User: A minibinder of 79 residues covers a surface on a DUF2272 domain-containing protein from the Rhizobium/Agrobacterium group. What is that surface like, and what does the starting design do there?
Target sequence: MGPLSERLIDAATQEWEFFGYSSRALNNKWKIGGDEHDPPYRERVQRYWSVVGHPTWDGRTKQPWSGAFISWCFDRADYGSRFEGSAKHSIYIDWIRRGGSADTLDLVDPQSADVEPGDLIWNSRRDETTSNIPQNYTQAIARLQAGDFFISHVDIIVGVGDSEFSSIGGNVSNEDPGGSVTKSTWRINGGRIADPRKSWIGLVKNRG
Starting binder sequence: SLAEAKKVQEELYDPLIELREKYKDELSKLGLKLAYHVQRVPLPGGRAEFFIYIWIREKLPKKFNSDDDDDDGDDDDYY

Reply: The surface is mostly loops, with short stretches of helix and strand, and it mixes charges with aromatic rings. Acidic target residues Glu17, Asp35, Asp38 and Glu175 sit near basic Lys31 and the rings of Tyr21 and Tyr41. In the model, the binder's first helix pairs Lys6 with target Glu17, and both Glu10 and Asp14 with target Lys31, while Tyr13 packs on target Tyr21. On its strands, Lys33 and Arg57 face target acids. A long acidic loop forms the binder's tail. Every structure and every outcome discussed here is computed; none has been measured, so real binding remains unknown.

User: I'd welcome your opinion on whether Asp75Ser, in the tail loop, pushes the binder's affinity up or down.

Reply: Neither direction, by prediction, so the starting design stays the reference. Asp75 has no steady contact with the target, and neither does Ser75. The pose shifts somewhat, but swapping a charged side chain for a small polar one probably matters little where nothing is touched.

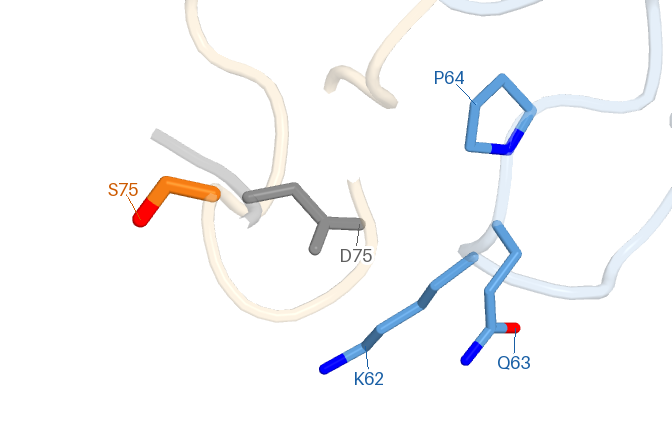
Asp75Ser in close-up, with the old side chain gray, the new one orange and target residues Lys62, Gln63 and Pro64 blue. These views use one predicted model apiece and draw its polar contacts as dashes; the text follows the consensus of the predictions, so the two can differ.

User: Does the double mutation Asp67Lys and Asp71Asn, both in the loop after the strands, strengthen how the binder holds onto the target?

Reply: Yes, it is predicted to strengthen binding plainly, and this mutant becomes the reference. Asp67 only grazes target Asn171, whereas Lys67 lightly meets target Ser173, Glu175 and Asp176. Asp71 gives up a hydrogen bond from its backbone to target Arg125, and Asn71 has just a light contact with Ser173. The pose also shifts: binder Tyr13 gains a hydrogen bond to target Tyr41, and Lys33 a salt bridge with Glu175, while Glu10 loses its pairing with Lys31. The new contacts of Tyr13 and Lys33 may explain the gain, but the two mutations can't be credited separately.

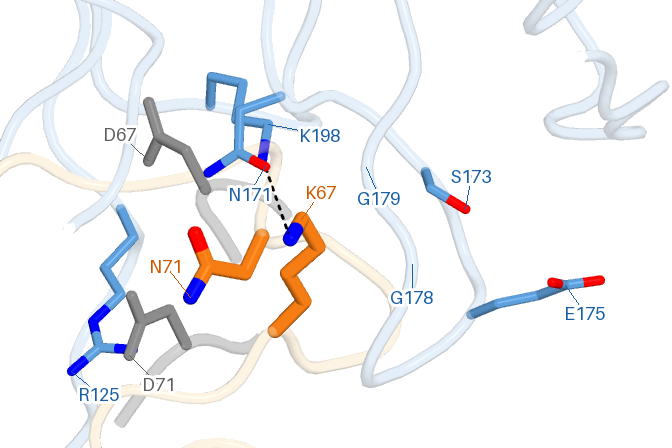
Asp67Lys and Asp71Asn near target residues Asn171, Ser173, Glu175 and Arg125.

User: Is this binder improved by Asp74Trp, again in the tail loop?

Reply: It appears not; the prediction is about level, and the reference stands. Asp74 lightly touches several target residues, among them Pro64, Arg125 and Ile151. Trp74 settles against Pro64 instead. Elsewhere, binder Asp68 gains a salt bridge with target Lys198, but Gln9 no longer packs on Tyr21, nor Arg57 on Asp38. The large ring's new contact may simply be offset by those losses.

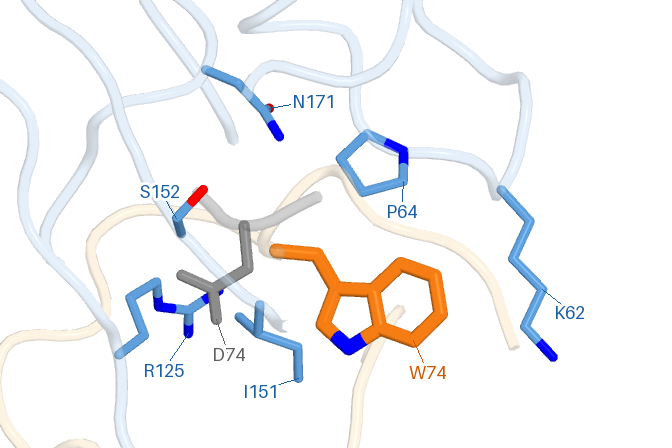
Asp74Trp beside target residues Pro64, Arg125 and Ile151.

User: True or false: Asp70Trp, in the same loop, would boost the binder's affinity for the target.

Reply: False; predicted affinity stays level, and the reference is kept. Asp70 makes slight contact with target Arg24 and Lys198, while Trp70 packs on Gln63 and Pro64. As the pose shifts, binder Arg20 loses its salt bridge with target Glu175, and Asp72 its packing on His153. Here too, an aromatic gain in the loop may be paid for elsewhere.

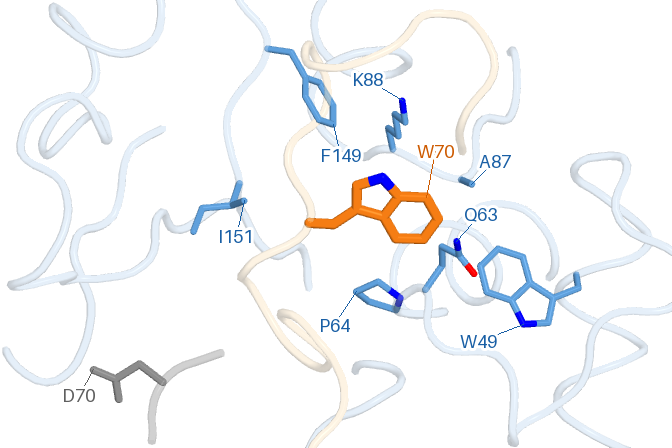
Asp70Trp with target residues Gln63, Pro64 and Lys88 among those drawn.

User: Describe the change in predicted affinity resulting from Ser66Asn, in the loop just after the second strand.

Reply: Predicted affinity holds steady, so the reference doesn't change. Ser66 has only a light touch on target Arg125 and Asp176, and Asn66 has no steady contact at all. Both side chains are polar and uncharged, and so little contact is at stake that a level result is unsurprising.

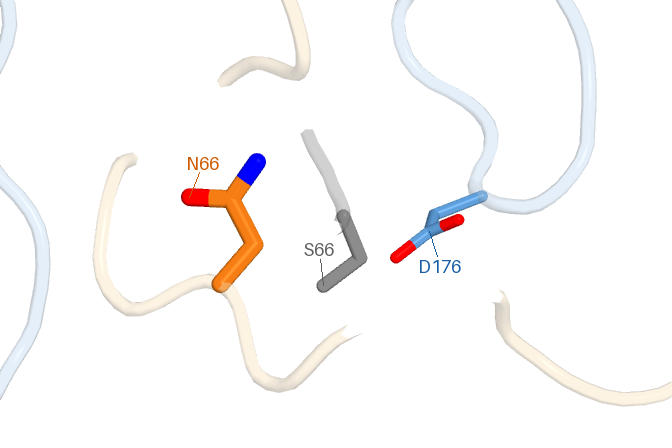
Ser66Asn with target residue Asp176.

User: If Asp75Glu and Asp77Gln were made together near the binder's end, would you call the result a stronger or weaker binder?

Reply: Neither; it is predicted to be comparable to before, and the reference remains. In this reference Asp75 packs on target Lys88, and Glu75, with the same charge, does likewise. Asp77 brushes target Phe149, and Gln77 adds a light touch on Ile151. Yet binder Gln9 loses its packing on Tyr21 and Arg20 its salt bridge with Glu175. Those losses might suggest a decline, so the contacts don't fully explain the result.

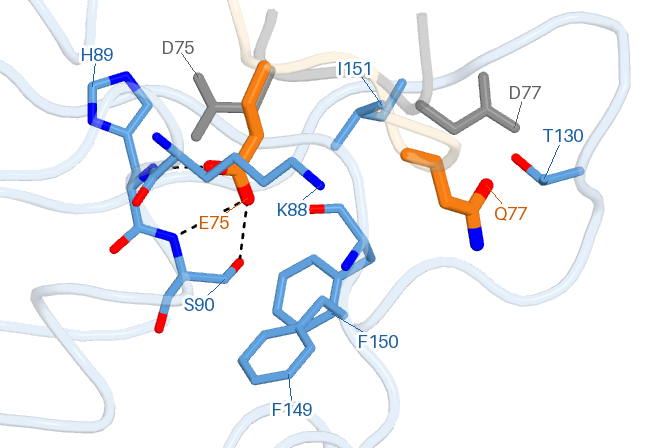
Asp75Glu and Asp77Gln near target residues Lys88, Phe149 and Ile151.

User: I'd welcome your opinion on whether Arg20Ile on the helix, combined with Leu60Lys in the loop beyond the second strand, pushes affinity up or down.

Reply: Down, and by a large margin in the prediction; the reference is retained. Arg20 forms a salt bridge with target Glu175, and Leu60 packs on target His37 and Pro177. The model settles on no reliable placement for the mutant, so it offers no new contacts to compare. Trading a charged partner and a greasy one at once may be the trouble, but the two mutations are not separated.

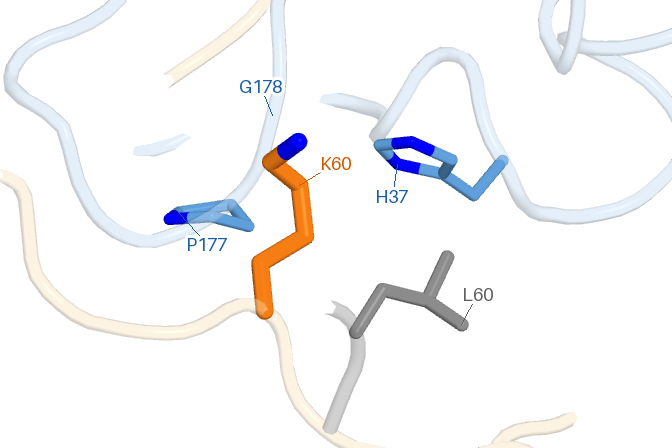
Leu60Lys near target residues His37, Pro177 and Gly178.

User: Do Asn65Ala and Asp76Glu, both in the long loop, strengthen how the binder holds onto the target?

Reply: No, binding is predicted to stay roughly where it was, as does the reference. Asn65 has no steady contact, and Ala65 only skims target Asp127 and Glu128. Asp76 lightly touches Phe149 and Ile151, while the longer Glu76 packs on Phe149 and Phe150. Binder Asp69 also gains a hydrogen bond to target Asn28. These additions seem to count for little, and the contacts don't say why.

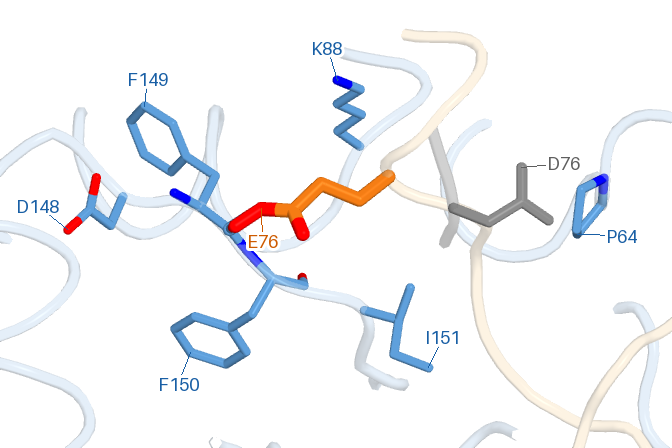
Asp76Glu beside target residues Phe149, Phe150 and Ile151.

User: Is this binder improved by Asp70Gln together with Asp74Thr?

Reply: It appears not; the prediction is essentially unchanged, and so is the reference. Asp70's slight contacts with target Arg24 and Lys198 give way to equally slight ones from Gln70 to Arg125, His153 and Asn171. Thr74 packs on target Lys88, where Asp74 had only scattered light touches. Binder Asp68 gains a salt bridge with Lys198. Losing two negative charges near basic residues may offset what is gained.

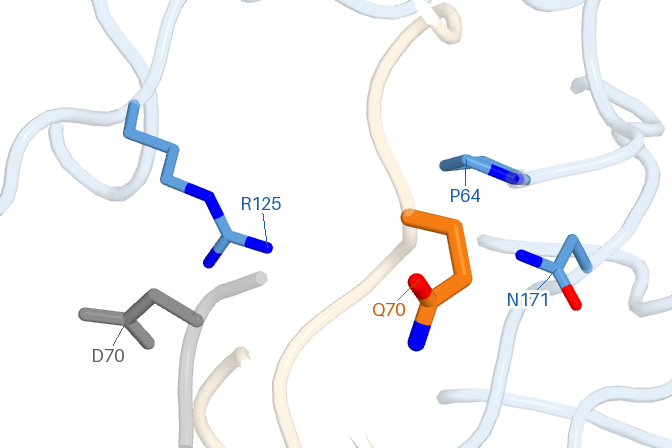
Asp70Gln and target residues Pro64, Arg125 and Asn171.

User: True or false: Gln9Glu on the helix, with Lys67Asp in the loop, would boost the binder's affinity for the target.

Reply: True; predicted affinity goes up by a large margin, and this mutant becomes the reference. Position 67 returns to its starting residue, while Asn71 stays. Both Gln9 and Glu9 pack on target Tyr21 and hydrogen-bond to it. Lys67's light touches on Ser173, Glu175 and Asp176 disappear with Asp67. The pose shifts, and binder Tyr13 now also packs on target Gly33. That is a small change beside so large a predicted gain, so the contacts don't explain its size, nor which mutation matters more.

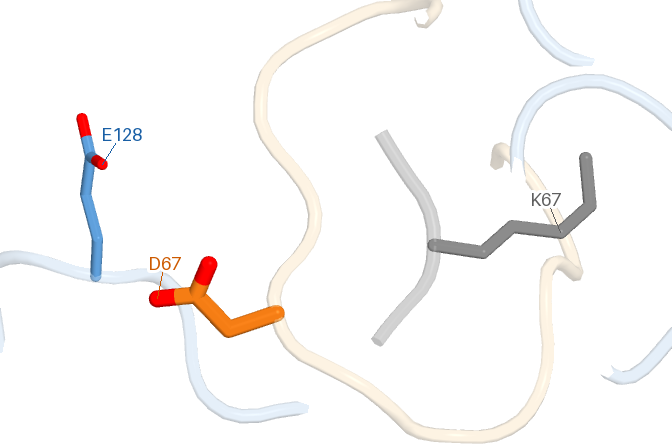
Lys67Asp with target residue Glu128.

User: Describe the change in predicted affinity resulting from Arg20Tyr on the helix plus Tyr78Trp near the end of the tail.

Reply: Predicted affinity falls far, and the reference holds. Tyr20 packs on target Ile32 but gives up Arg20's salt bridge with Glu175. Trp78 replaces Tyr78's hydrogen bond and packing on Lys88 with broad packing on Trp49, Gln63, Pro64, Ala87 and Lys88. Meanwhile binder Tyr13 loses Gly33 and its hydrogen bond to Tyr41, and Asp14 its salt bridge with Lys31, though Glu10 regains one there. The helix's losses probably outweigh the tail's gains, with neither mutation isolated.

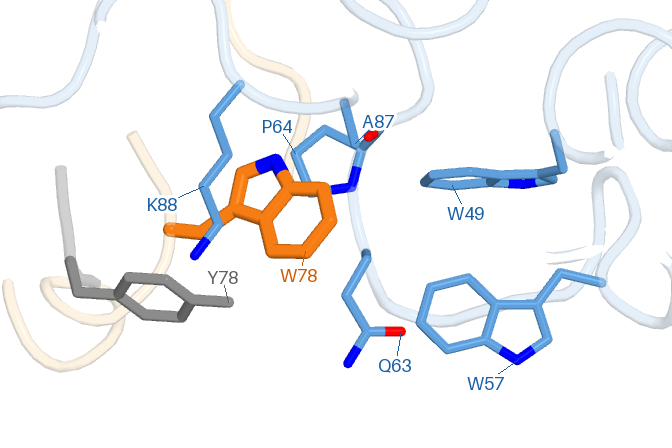
Tyr78Trp among target residues Trp49, Gln63, Pro64 and Lys88.

User: If Arg20Tyr were paired with Asp68Phe in the loop, would you call the result a stronger or weaker binder?

Reply: Weaker, plainly so in the prediction, and the reference is unchanged. This time Tyr20 packs on target Ile32 and Glu175 and hydrogen-bonds to Glu175. Phe68 packs on Trp57 and Gln63, where Asp68 merely grazed Arg125 and Lys198, and binder Asp70 gains a salt bridge with Arg125. But Tyr13 again loses Gly33 and its hydrogen bond to Tyr41, and Tyr36 also leaves Gly33. Those losses may drive the decline; the separate shares stay unknown.

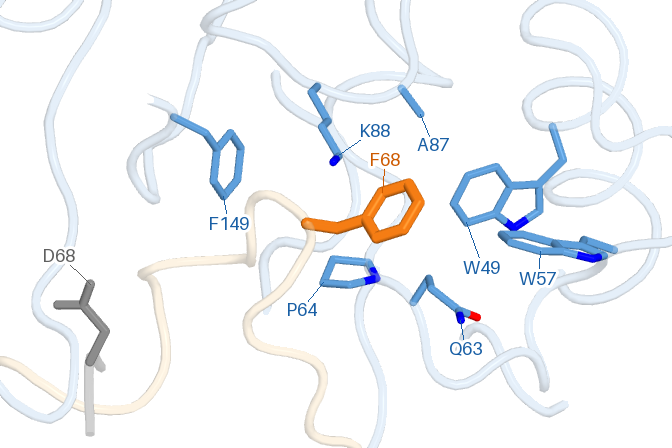
Asp68Phe near target residues Trp57, Gln63 and Pro64.

User: I'd welcome your opinion on whether Tyr13Val on the helix, with Asn71Asp in the loop, pushes affinity up or down.

Reply: Down, far down by prediction, so the reference stays put. Tyr13 packs on target Gly20, Tyr21 and Gly33 and hydrogen-bonds to Tyr41. Val13 keeps only light touches on Gly20, Tyr21 and Lys31. Asn71 has no steady contact, and Asp71 just grazes target Ser66. Binder Tyr36 also loses its packing on Gly33. Valine has neither ring nor hydroxyl, a likely reason for the fall, although Asn71Asp may contribute.

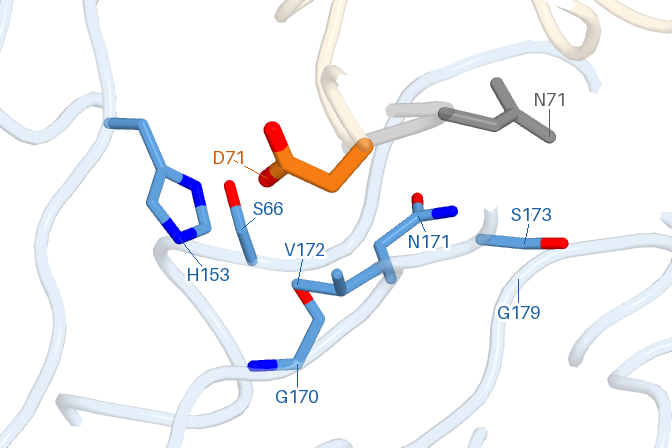
Asn71Asp near target residues Ser66, His153, Asn171 and Ser173.

User: Do Lys33Pro and Tyr36Asp, both on the first strand, strengthen how the binder holds onto the target?

Reply: No, binding is predicted to get far weaker, and the reference survives. Lys33 forms salt bridges with target Asp35 and Glu175. Tyr36 packs on Gly33, and its side chain hydrogen-bonds to the backbone of Ile32. The mutant has no dependable modelled placement, so its new contacts can't be read. Proline has no charge to offer the two acids, which may be part of the problem, but the mutations came together.

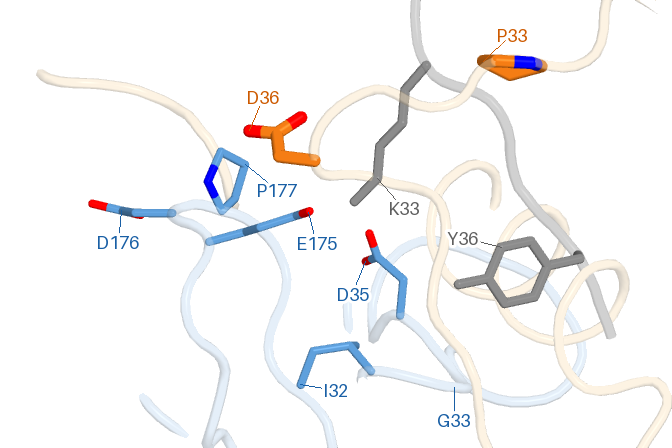
Lys33Pro and Tyr36Asp beside target residues Ile32, Gly33, Asp35 and Glu175.

User: Is this binder improved by Glu10Gln, on the helix?

Reply: It appears so; the prediction is plainly better, and the mutant becomes the reference. Both Glu10 and Gln10 pack on target Tyr21, and the pose shifts. Glu10 had already lost its early salt bridge with Lys31, so the neutral side chain may help by removing an unpaired negative charge. With a single mutation, the predicted gain belongs to this change.

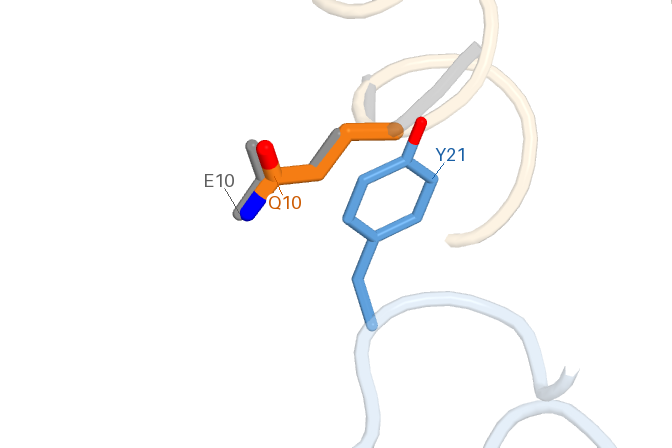
Glu10Gln against target residue Tyr21.

User: Which design is best overall, and what does this target want from a binder?

Reply: The Glu10Gln mutant is the best, predicted to bind far more strongly than the starting design. It differs from the start by Gln9Glu, Glu10Gln and Asp71Asn.
Final binder sequence: SLAEAKKVEQELYDPLIELREKYKDELSKLGLKLAYHVQRVPLPGGRAEFFIYIWIREKLPKKFNSDDDDNDGDDDDYY

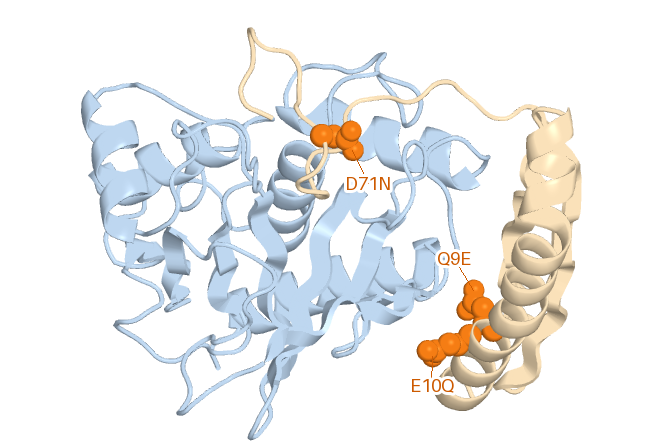
The whole final complex, with the target pale blue, the binder pale orange and the side chains changed from the start shown as orange spheres.

User: And the lessons?

Reply: The predictions favor a helix and strands that match the target's charges and rings. Basic side chains suit its acids: binder Lys6 pairs with Glu17, Lys24 with Glu175, Lys33 with Asp35 and Glu175, and Arg57 with Asp35 and Asp38. Asp14 answers Lys31. Position 13 seems to want tyrosine, for packing and a hydrogen bond to Tyr41, and Tyr36 serves Ile32 and Gly33. Glu9 and Gln10 both suit Tyr21, with position 10 the better-isolated case. Trp55, His37 and Leu60 supply packing around target residues 37 to 41.

The predictions advise against replacing Arg20 with isoleucine or tyrosine, Tyr13 with valine, Leu60 with lysine, or Lys33 and Tyr36 with proline and aspartate, though each was tested only alongside another change. Asn71 accompanies a gain and its reversal a loss, again never alone. In the tail, changes at 70, 74, 75, 76 and 77 leave the prediction level, so extra packing there looks like a poor substitute for a well-seated helix.